# Working through a nanobody interface on a spider zinc-finger protein

The most distinctive residue at this site was a lysine on one of the target's helices, which the starting nanobody met with a salt bridge, a hydrogen bond and aromatic rings. The target was a SPIN-DOC-like zinc-finger domain-containing protein from Araneus ventricosus, possibly just one domain of it. All structures and binding changes here came from a computational model, not from measurement.

Target: MASGKKKRRTEEENREFNQDWTESFAFICNTDGLLTCLICHEKLGHNKKSNLERHFTTKHTQFADKYPTGDARKKAVDELQKNSQVPC

Starting nanobody: QVKLEESGGGLVQAGGSLRLSCAASGSTSSINSMGWFRQAPGKEREFVADIFLLYGSTYYADSVKGRFTIYRDNYKNTVYLQMNSLKPEDTAVYYCNAFSFRLSRSYWGQGTQVTVSS

Structure prediction before any mutation:
Amino acid sequence: MASGKKKRRTEEENREFNQDWTESFAFICNTDGLLTCLICHEKLGHNKKSNLERHFTTKHTQFADKYPTGDARKKAVDELQKNSQVPC
Amino acid sequence: QVKLEESGGGLVQAGGSLRLSCAASGSTSSINSMGWFRQAPGKEREFVADIFLLYGSTYYADSVKGRFTIYRDNYKNTVYLQMNSLKPEDTAVYYCNAFSFRLSRSYWGQGTQVTVSS
Repeated sequence: MASGKKKRRTEEENREFNQDWTESFAFICNTDGLLTCLICHEKLGHNKKSNLERHFTTKHTQFADKYPTGDARKKAVDELQKNSQVPC
Repeated sequence: QVKLEESGGGLVQAGGSLRLSCAASGSTSSINSMGWFRQAPGKEREFVADIFLLYGSTYYADSVKGRFTIYRDNYKNTVYLQMNSLKPEDTAVYYCNAFSFRLSRSYWGQGTQVTVSS
């Protein structure tokens, strides 16, 4: 069960943070378990999709306009991660 | 504080080529990407192409892939849009855009008209 415990922790971390939220709303998890906005670096303690979406759409409307959902947003978020030193 | 100056628009026949230029001046160190949007009369502004200045990564709208190429100069203050195989539906005002991640904001040029006649 040792490898199962490690796999369960990884799965729980993955379930708590949905990678689609990175592409959609530009958030990543920190090493402390908080979610960090890649654009403004505000930290949220909730991993609820609606909170991340509300932050993104109300605080970063110009980012959303510049990089529409899909491939453009994915590439912009990838560049944010390269240009940022926020760990996860 | 960032000023964008576009040039290179004009009238061209279908199948022709144009190259647009956008020169950035002012506080350009805060700019992370530069690119192009376009707007035809009575239509919404749409994304065309973008280049991320630090690593040179590019992205294109599906409608222009294989026909348009965005690239930057060696100093990363000017970007170009090479438009080949132009079609009448490419007719629009083309706007240069620069984006700052830190400021979470766009800067826009005044636009340059591209007209493609059939």

Numbering is sequential along each chain, with no antibody scheme. The lysine was target K66, surrounded by binder F37, D50, N97 and F99. CDR3 also covered target H60, Q62 and F63, while CDR2 lay along the helix carrying K75 and E79. Each round changed the baseline, meaning the best design so far.

## Round 1

D50->P, L54->R and S57->Q left the nanobody a weaker predicted binder. In CDR2, D50 had formed the salt bridge to target K66, S57 had hydrogen-bonded to target E79, and L54 had grazed target N83. The variant could not be docked with confidence, so its contacts were unknown. Proline cannot replace the charge and constrains the backbone, making it my main suspect.

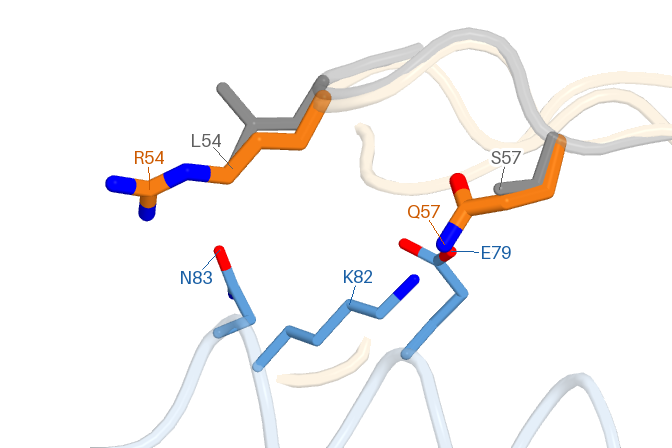
S57->Q and L54->R overlaid on the earlier pose near target E79, K82 and N83, with old side chains gray, new ones orange and target residues blue. Each close-up shows one of several predicted models, with close polar atoms joined by dashes; the text follows the consensus of the predictions, so the two can differ.

## Round 2

The variant with S57->N, F99->L and S104->N was predicted to bind far more tightly than the baseline. In CDR3, S104 had hydrogen-bonded only to target H60. N104 instead packed against H60 and Q62 and hydrogen-bonded to T61 and the backbone of T61 and Q62. An amide reaches farther than a hydroxyl and offers separate donor and acceptor groups, which probably suited this stretch.

Binder N57 kept the bond to target E79, and L99 still contacted target Q62, K66 and Y67 but lost F63. Binder S106 traded its backbone bond to Q62 for packing. The changes were not separated, and all three were carried forward.

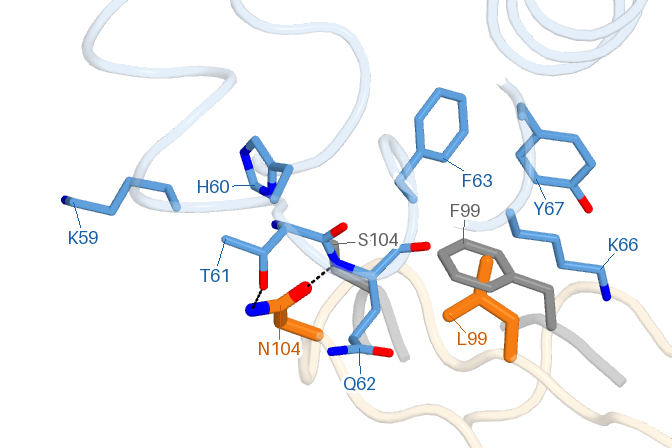
S104->N and F99->L beside target K59 through F63, K66 and Y67.

## Round 3

G35->Y with R105->L sharply weakened predicted binding. Binder G35 in CDR1 had only brushed target K66, as R105 in CDR3 had Q62, and no reliable pose emerged. A tyrosine in place of glycine may have crowded the space around the lysine.

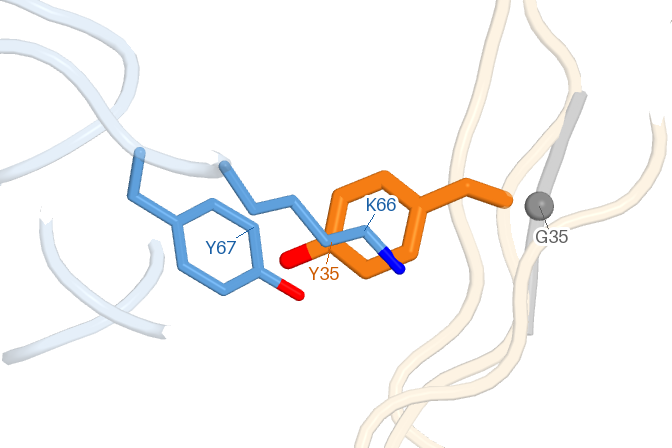
G35->Y overlaid on the earlier pose near target K66 and Y67.

## Round 4

D50->E and N104->S made for a much weaker binder in the model. Besides its salt bridge to target K66, binder D50 had been hydrogen-bonding to and packing against target Y67. Glutamate kept the charge but added length, while serine lacked the amide that had engaged target T61 and Q62. With no trustworthy pose, either could have been responsible.

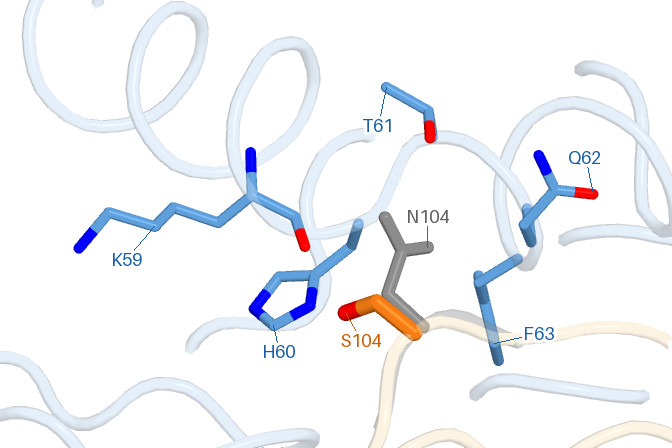
N104->S overlaid on the earlier pose along target K59 through F63.

## Round 5

Together, G35->E, Y55->D and R105->P gave a variant expected to bind far less tightly. Binder Y55 in CDR2 had rested on target K82, while the other two positions had made only glancing contact. The model found no convincing placement. Acids near target K66 and K82 might look attractive, but E35 could have crowded the lysine, D55 could have repelled target E79, and proline could have distorted CDR3.

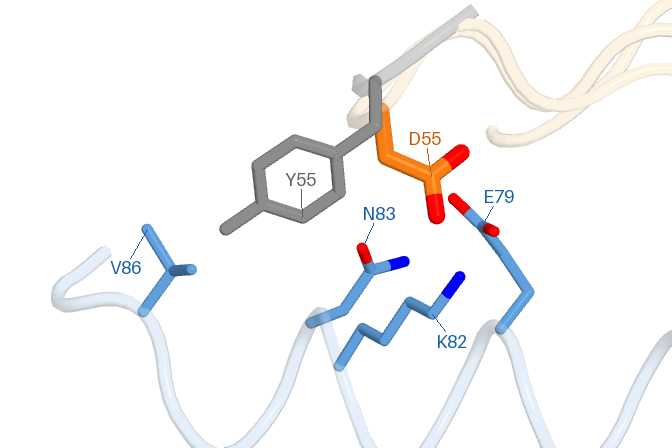
Y55->D overlaid on the earlier pose near target E79, K82 and N83.

## Round 6

F52->Y, N104->H and S106->Y greatly reduced computed binding. Binder F52 had sat against target Y67, A76 and E79, with N104 and S106 both against target Q62. Each replacement was larger and may have overfilled a close contact, though the pose was too uncertain to check.

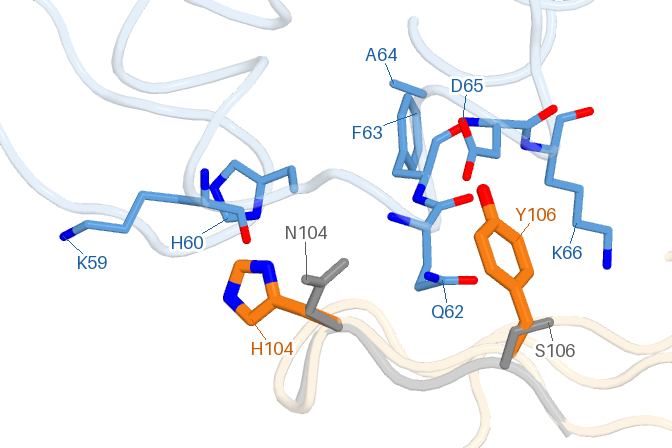
N104->H and S106->Y overlaid on the earlier pose along target K59, H60 and Q62 through K66.

## Round 7

F52->A and Y59->K left a far weaker predicted binder, with no dependable pose. Both CDR2 rings had lain on the same target helix, F52 at A76 and E79, and Y59 at A72 and K75. Alanine removed most of one packing surface, and lysine put a positive charge near K75, so both were plausible costs.

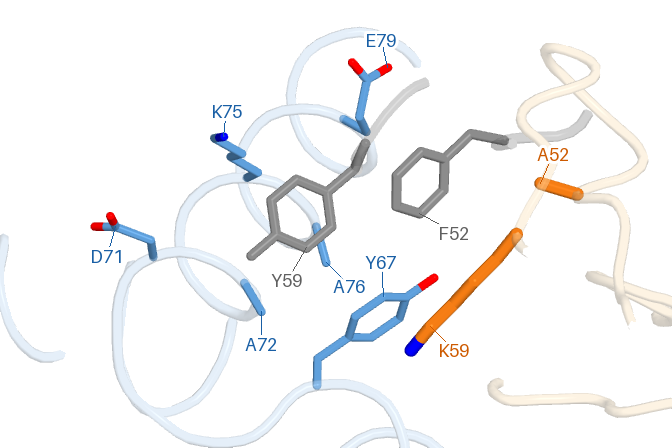
F52->A and Y59->K near target Y67, A72, K75, A76 and E79.

## Round 8

The L99->P, F101->W and S106->R variant was modelled as binding much less tightly. Binder F101 had occupied a hydrophobic patch of target F63, Y67 and L80, with L99 against Q62, K66 and Y67, and S106 against Q62. No pose was credible. Tryptophan and arginine may have been too large, or proline may have bent CDR3 away.

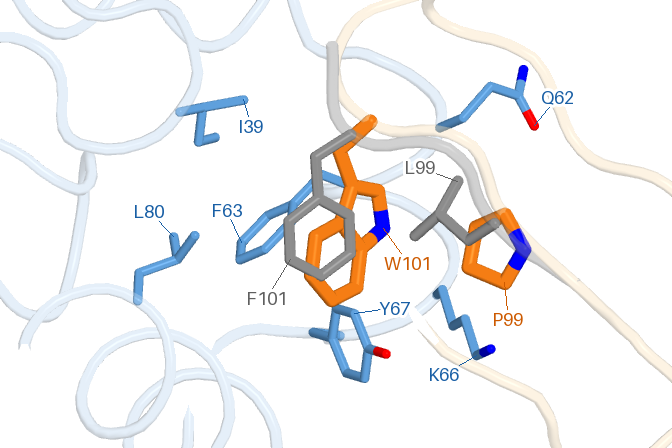
F101->W and L99->P overlaid on the earlier pose near target F63, K66, Y67 and L80.

## Round 9

G35->K with Y55->N cut predicted binding heavily, and the variant found no clear placement. It gave up the ring against target K82 and put a positive charge near target K66. Aromatic, acidic and basic replacements of binder G35 had now all featured in poor variants, suggesting a shortage of room, although none was tested alone.

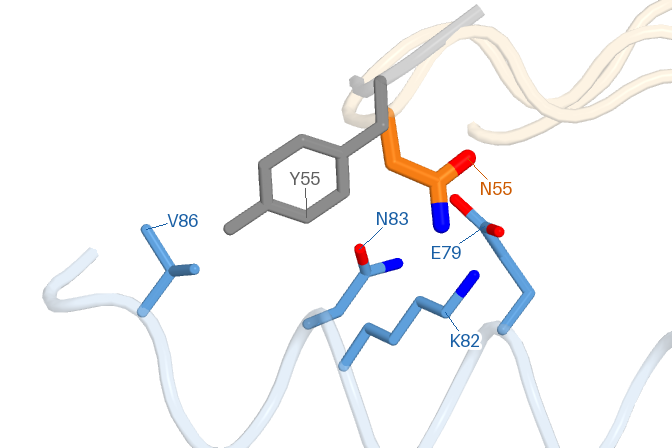
Y55->N overlaid on the earlier pose near target E79, K82 and N83.

## Round 10

D50->E and L54->F left the nanobody much weaker by prediction, without a reliable pose. Binder L54 had packed on target N83, where a ring may have fitted poorly. With glutamate at binder position 50 in another poor variant, I suspected that engaging target K66 and Y67 depended on aspartate's length as well as its charge.

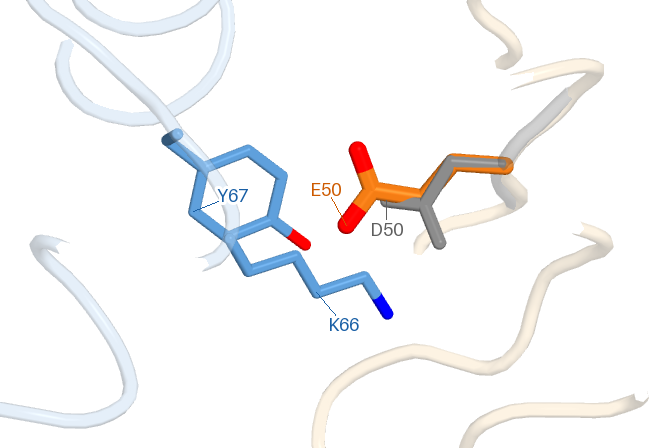
D50->E overlaid on the earlier pose beside target K66 and Y67.

## Round 11

The Y55->S and S100->A variant was expected to bind more tightly than the baseline. Binder position 55 gave up packing on target K82 and gained a hydrogen bond to target E79, joining N57 at that carboxylate. A small hydroxyl donor is a natural partner for an acid. Position 100 in CDR3 had no persistent target contact before or after, so S55 was the likelier cause, though an indirect effect of alanine remained possible. Both changes joined the baseline.

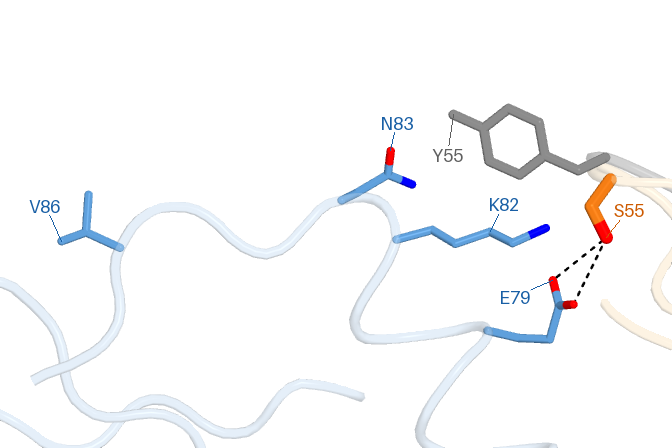
Y55->S near target E79, K82 and N83.

## Round 12

D50->S, S55->I and Y59->H strongly weakened binding in the model, and docking was inconclusive. Serine removed the charge facing target K66, isoleucine removed the hydroxyl facing target E79, and histidine offered a smaller, more polar ring to target A72 and K75. Any of these could have contributed.

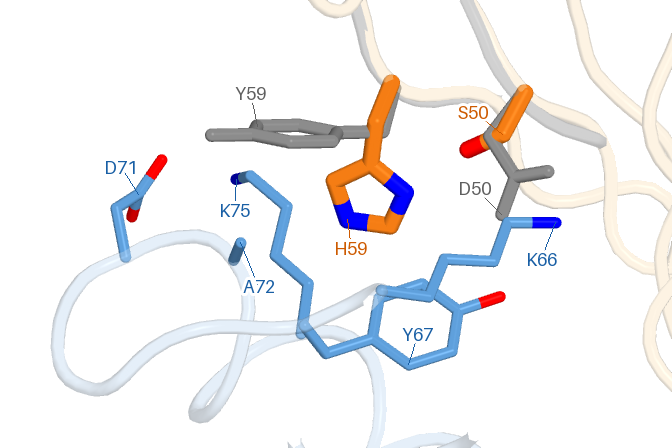
Y59->H and D50->S overlaid on the earlier pose near target K66, Y67, A72 and K75.

## Round 13

L54->I, N57->S and N104->S produced a far weaker predicted binder. Position 54 grazed target N83 either way, but S57 lost target E79 and merely brushed K75. In the baseline, binder N104 had packed on target H60 and Q62 and bonded to T61 and the backbone of K59, T61 and Q62. Serine kept only the K59 bond, suggesting it was too short to span this segment.

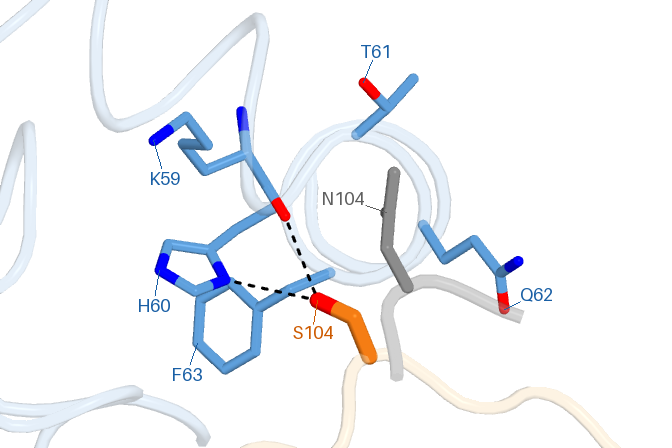
N104->S beside target K59 through F63.

## Round 14

With S33->R and D50->V, the variant was computed to bind far less tightly and had no well-defined pose. Binder S33 in CDR1 had hydrogen-bonded to target K66 and Y67, the same pair that D50 engaged. Adding a bulky positive residue while removing the acid probably made this spot unwelcoming to a lysine.

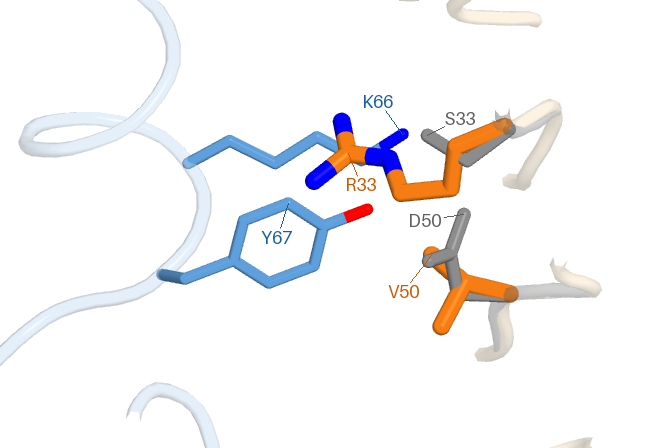
S33->R and D50->V overlaid on the earlier pose beside target K66 and Y67.

## Round 15

N57->S with N104->S greatly weakened predicted binding. Binder S57 held no lasting contact, and S104 only skimmed target K59 through Q62. Binder F52 picked up target K75, and L54 gained packing on K82 and a backbone bond to E79, evidently without compensating. Losing both asparagines was therefore costly even without the L54->I of round 13.

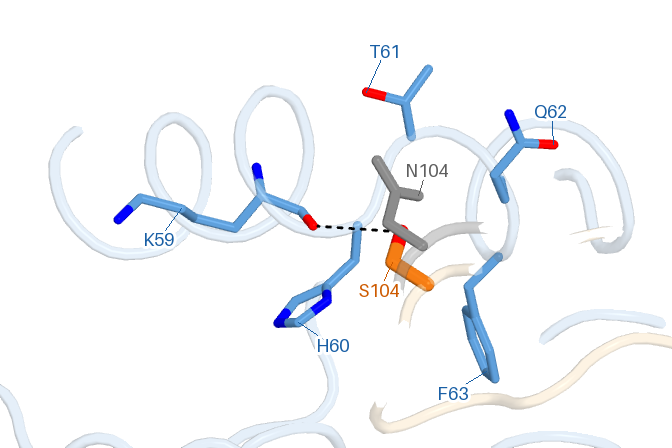
N104->S alongside target K59, H60, T61, Q62 and F63.

## Round 16

N57->T and N104->S left a much weaker binder in the prediction. Binder T57 packed on target K75, as F52 now did, but lost the bond to E79. S104 bonded only to target H60. Threonine added bulk without asparagine's reach, which may explain why it did not rescue the pair.

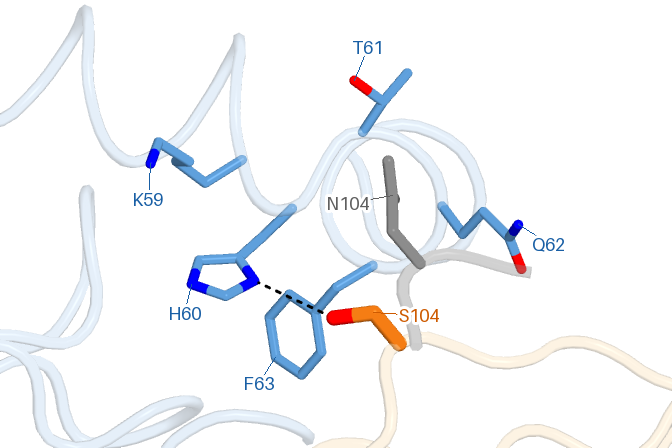
N104->S next to the target segment from K59 to F63.

## Round 17

The S55->H and N104->S variant was predicted to bind less tightly than the baseline. Binder H55 still hydrogen-bonded to target E79, added a backbone bond to it, and packed on E79 and K82. S104, however, retained only a bond to the backbone of target Q62, which pointed to position 104 as the cost. The drop was milder than in rounds 15 and 16, perhaps because N57 stayed or because histidine helped.

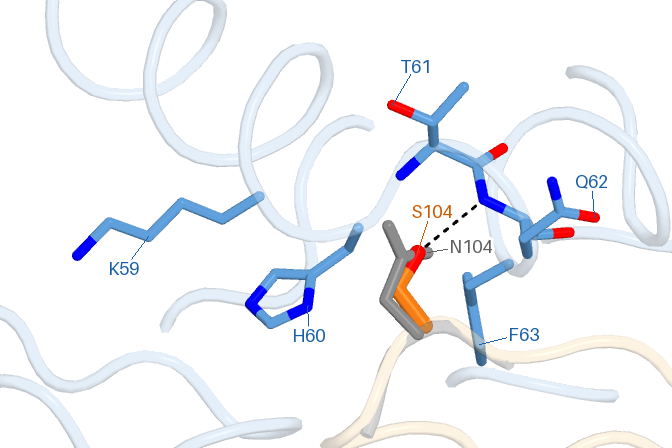
N104->S facing target K59 through F63.

## Round 18

S33->A with F101->G severely reduced expected binding, leaving no pose to trust. Alanine removed the binder hydroxyl serving target K66 and Y67. Glycine removed the ring covering target F63, Y67 and L80, and may also have loosened CDR3.

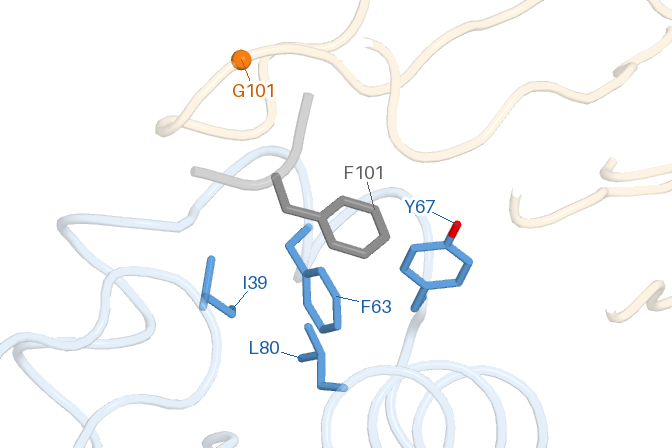
F101->G overlaid on the earlier pose near target I39, F63, Y67 and L80.

## Round 19

N97->R and S106->G made the nanobody a far weaker predicted binder, and its placement was unresolved. In CDR3, N97 had hydrogen-bonded to target K66 and S106 had packed on target Q62. Arginine probably crowded and repelled the lysine, while glycine gave up a small packing surface.

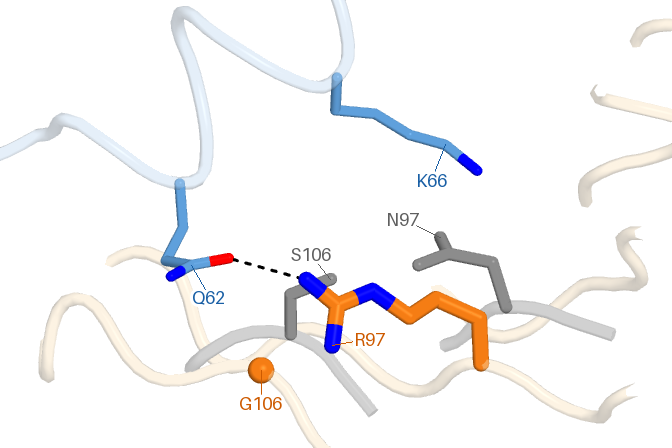
N97->R and S106->G near target Q62 and K66.

## What this target wants

The best design came from round 11 and carried Y55->S, S57->N, F99->L, S100->A and S104->N. It was predicted to bind far better than the start, with moderate confidence in its interface.

Best design: QVKLEESGGGLVQAGGSLRLSCAASGSTSSINSMGWFRQAPGKEREFVADIFLLSGNTYYADSVKGRFTIYRDNYKNTVYLQMNSLKPEDTAVYYCNALAFRLNRSYWGQGTQVTVSS

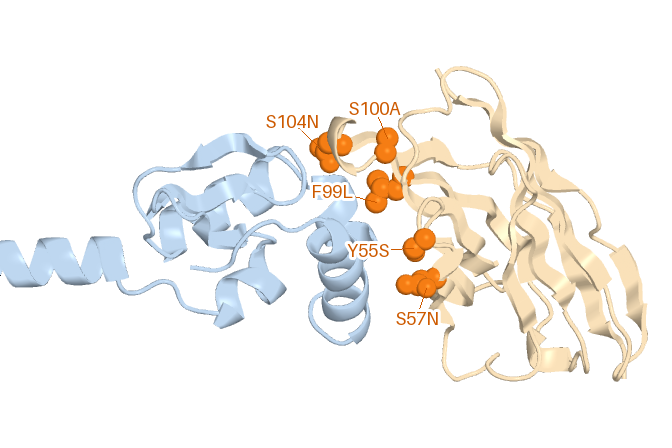
The whole final complex, with the target pale blue, the binder pale orange and the side chains that differ from the start as orange spheres.

The predictions favored asparagine at binder position 104, bonding along the target backbone from K59 to Q62. At target E79, they favored neutral hydrogen-bond donors, namely binder S55 and N57.

Around target K66 and Y67, the preferred arrangement was a short acid at binder position 50, small polar partners at 33 and 97, packing from F37 and L99, and glycine at 35. The main aromatic contacts were binder F101 on target F63, Y67 and L80, F52 on Y67, A76 and E79, and Y59 on A72 and K75.

The model disfavored variants that put bulk or positive charge near target K66, replaced binder D50, altered those rings, introduced prolines into the CDRs, or shortened N57 and N104. Since every round combined changes, these preferences for individual positions remained inferences.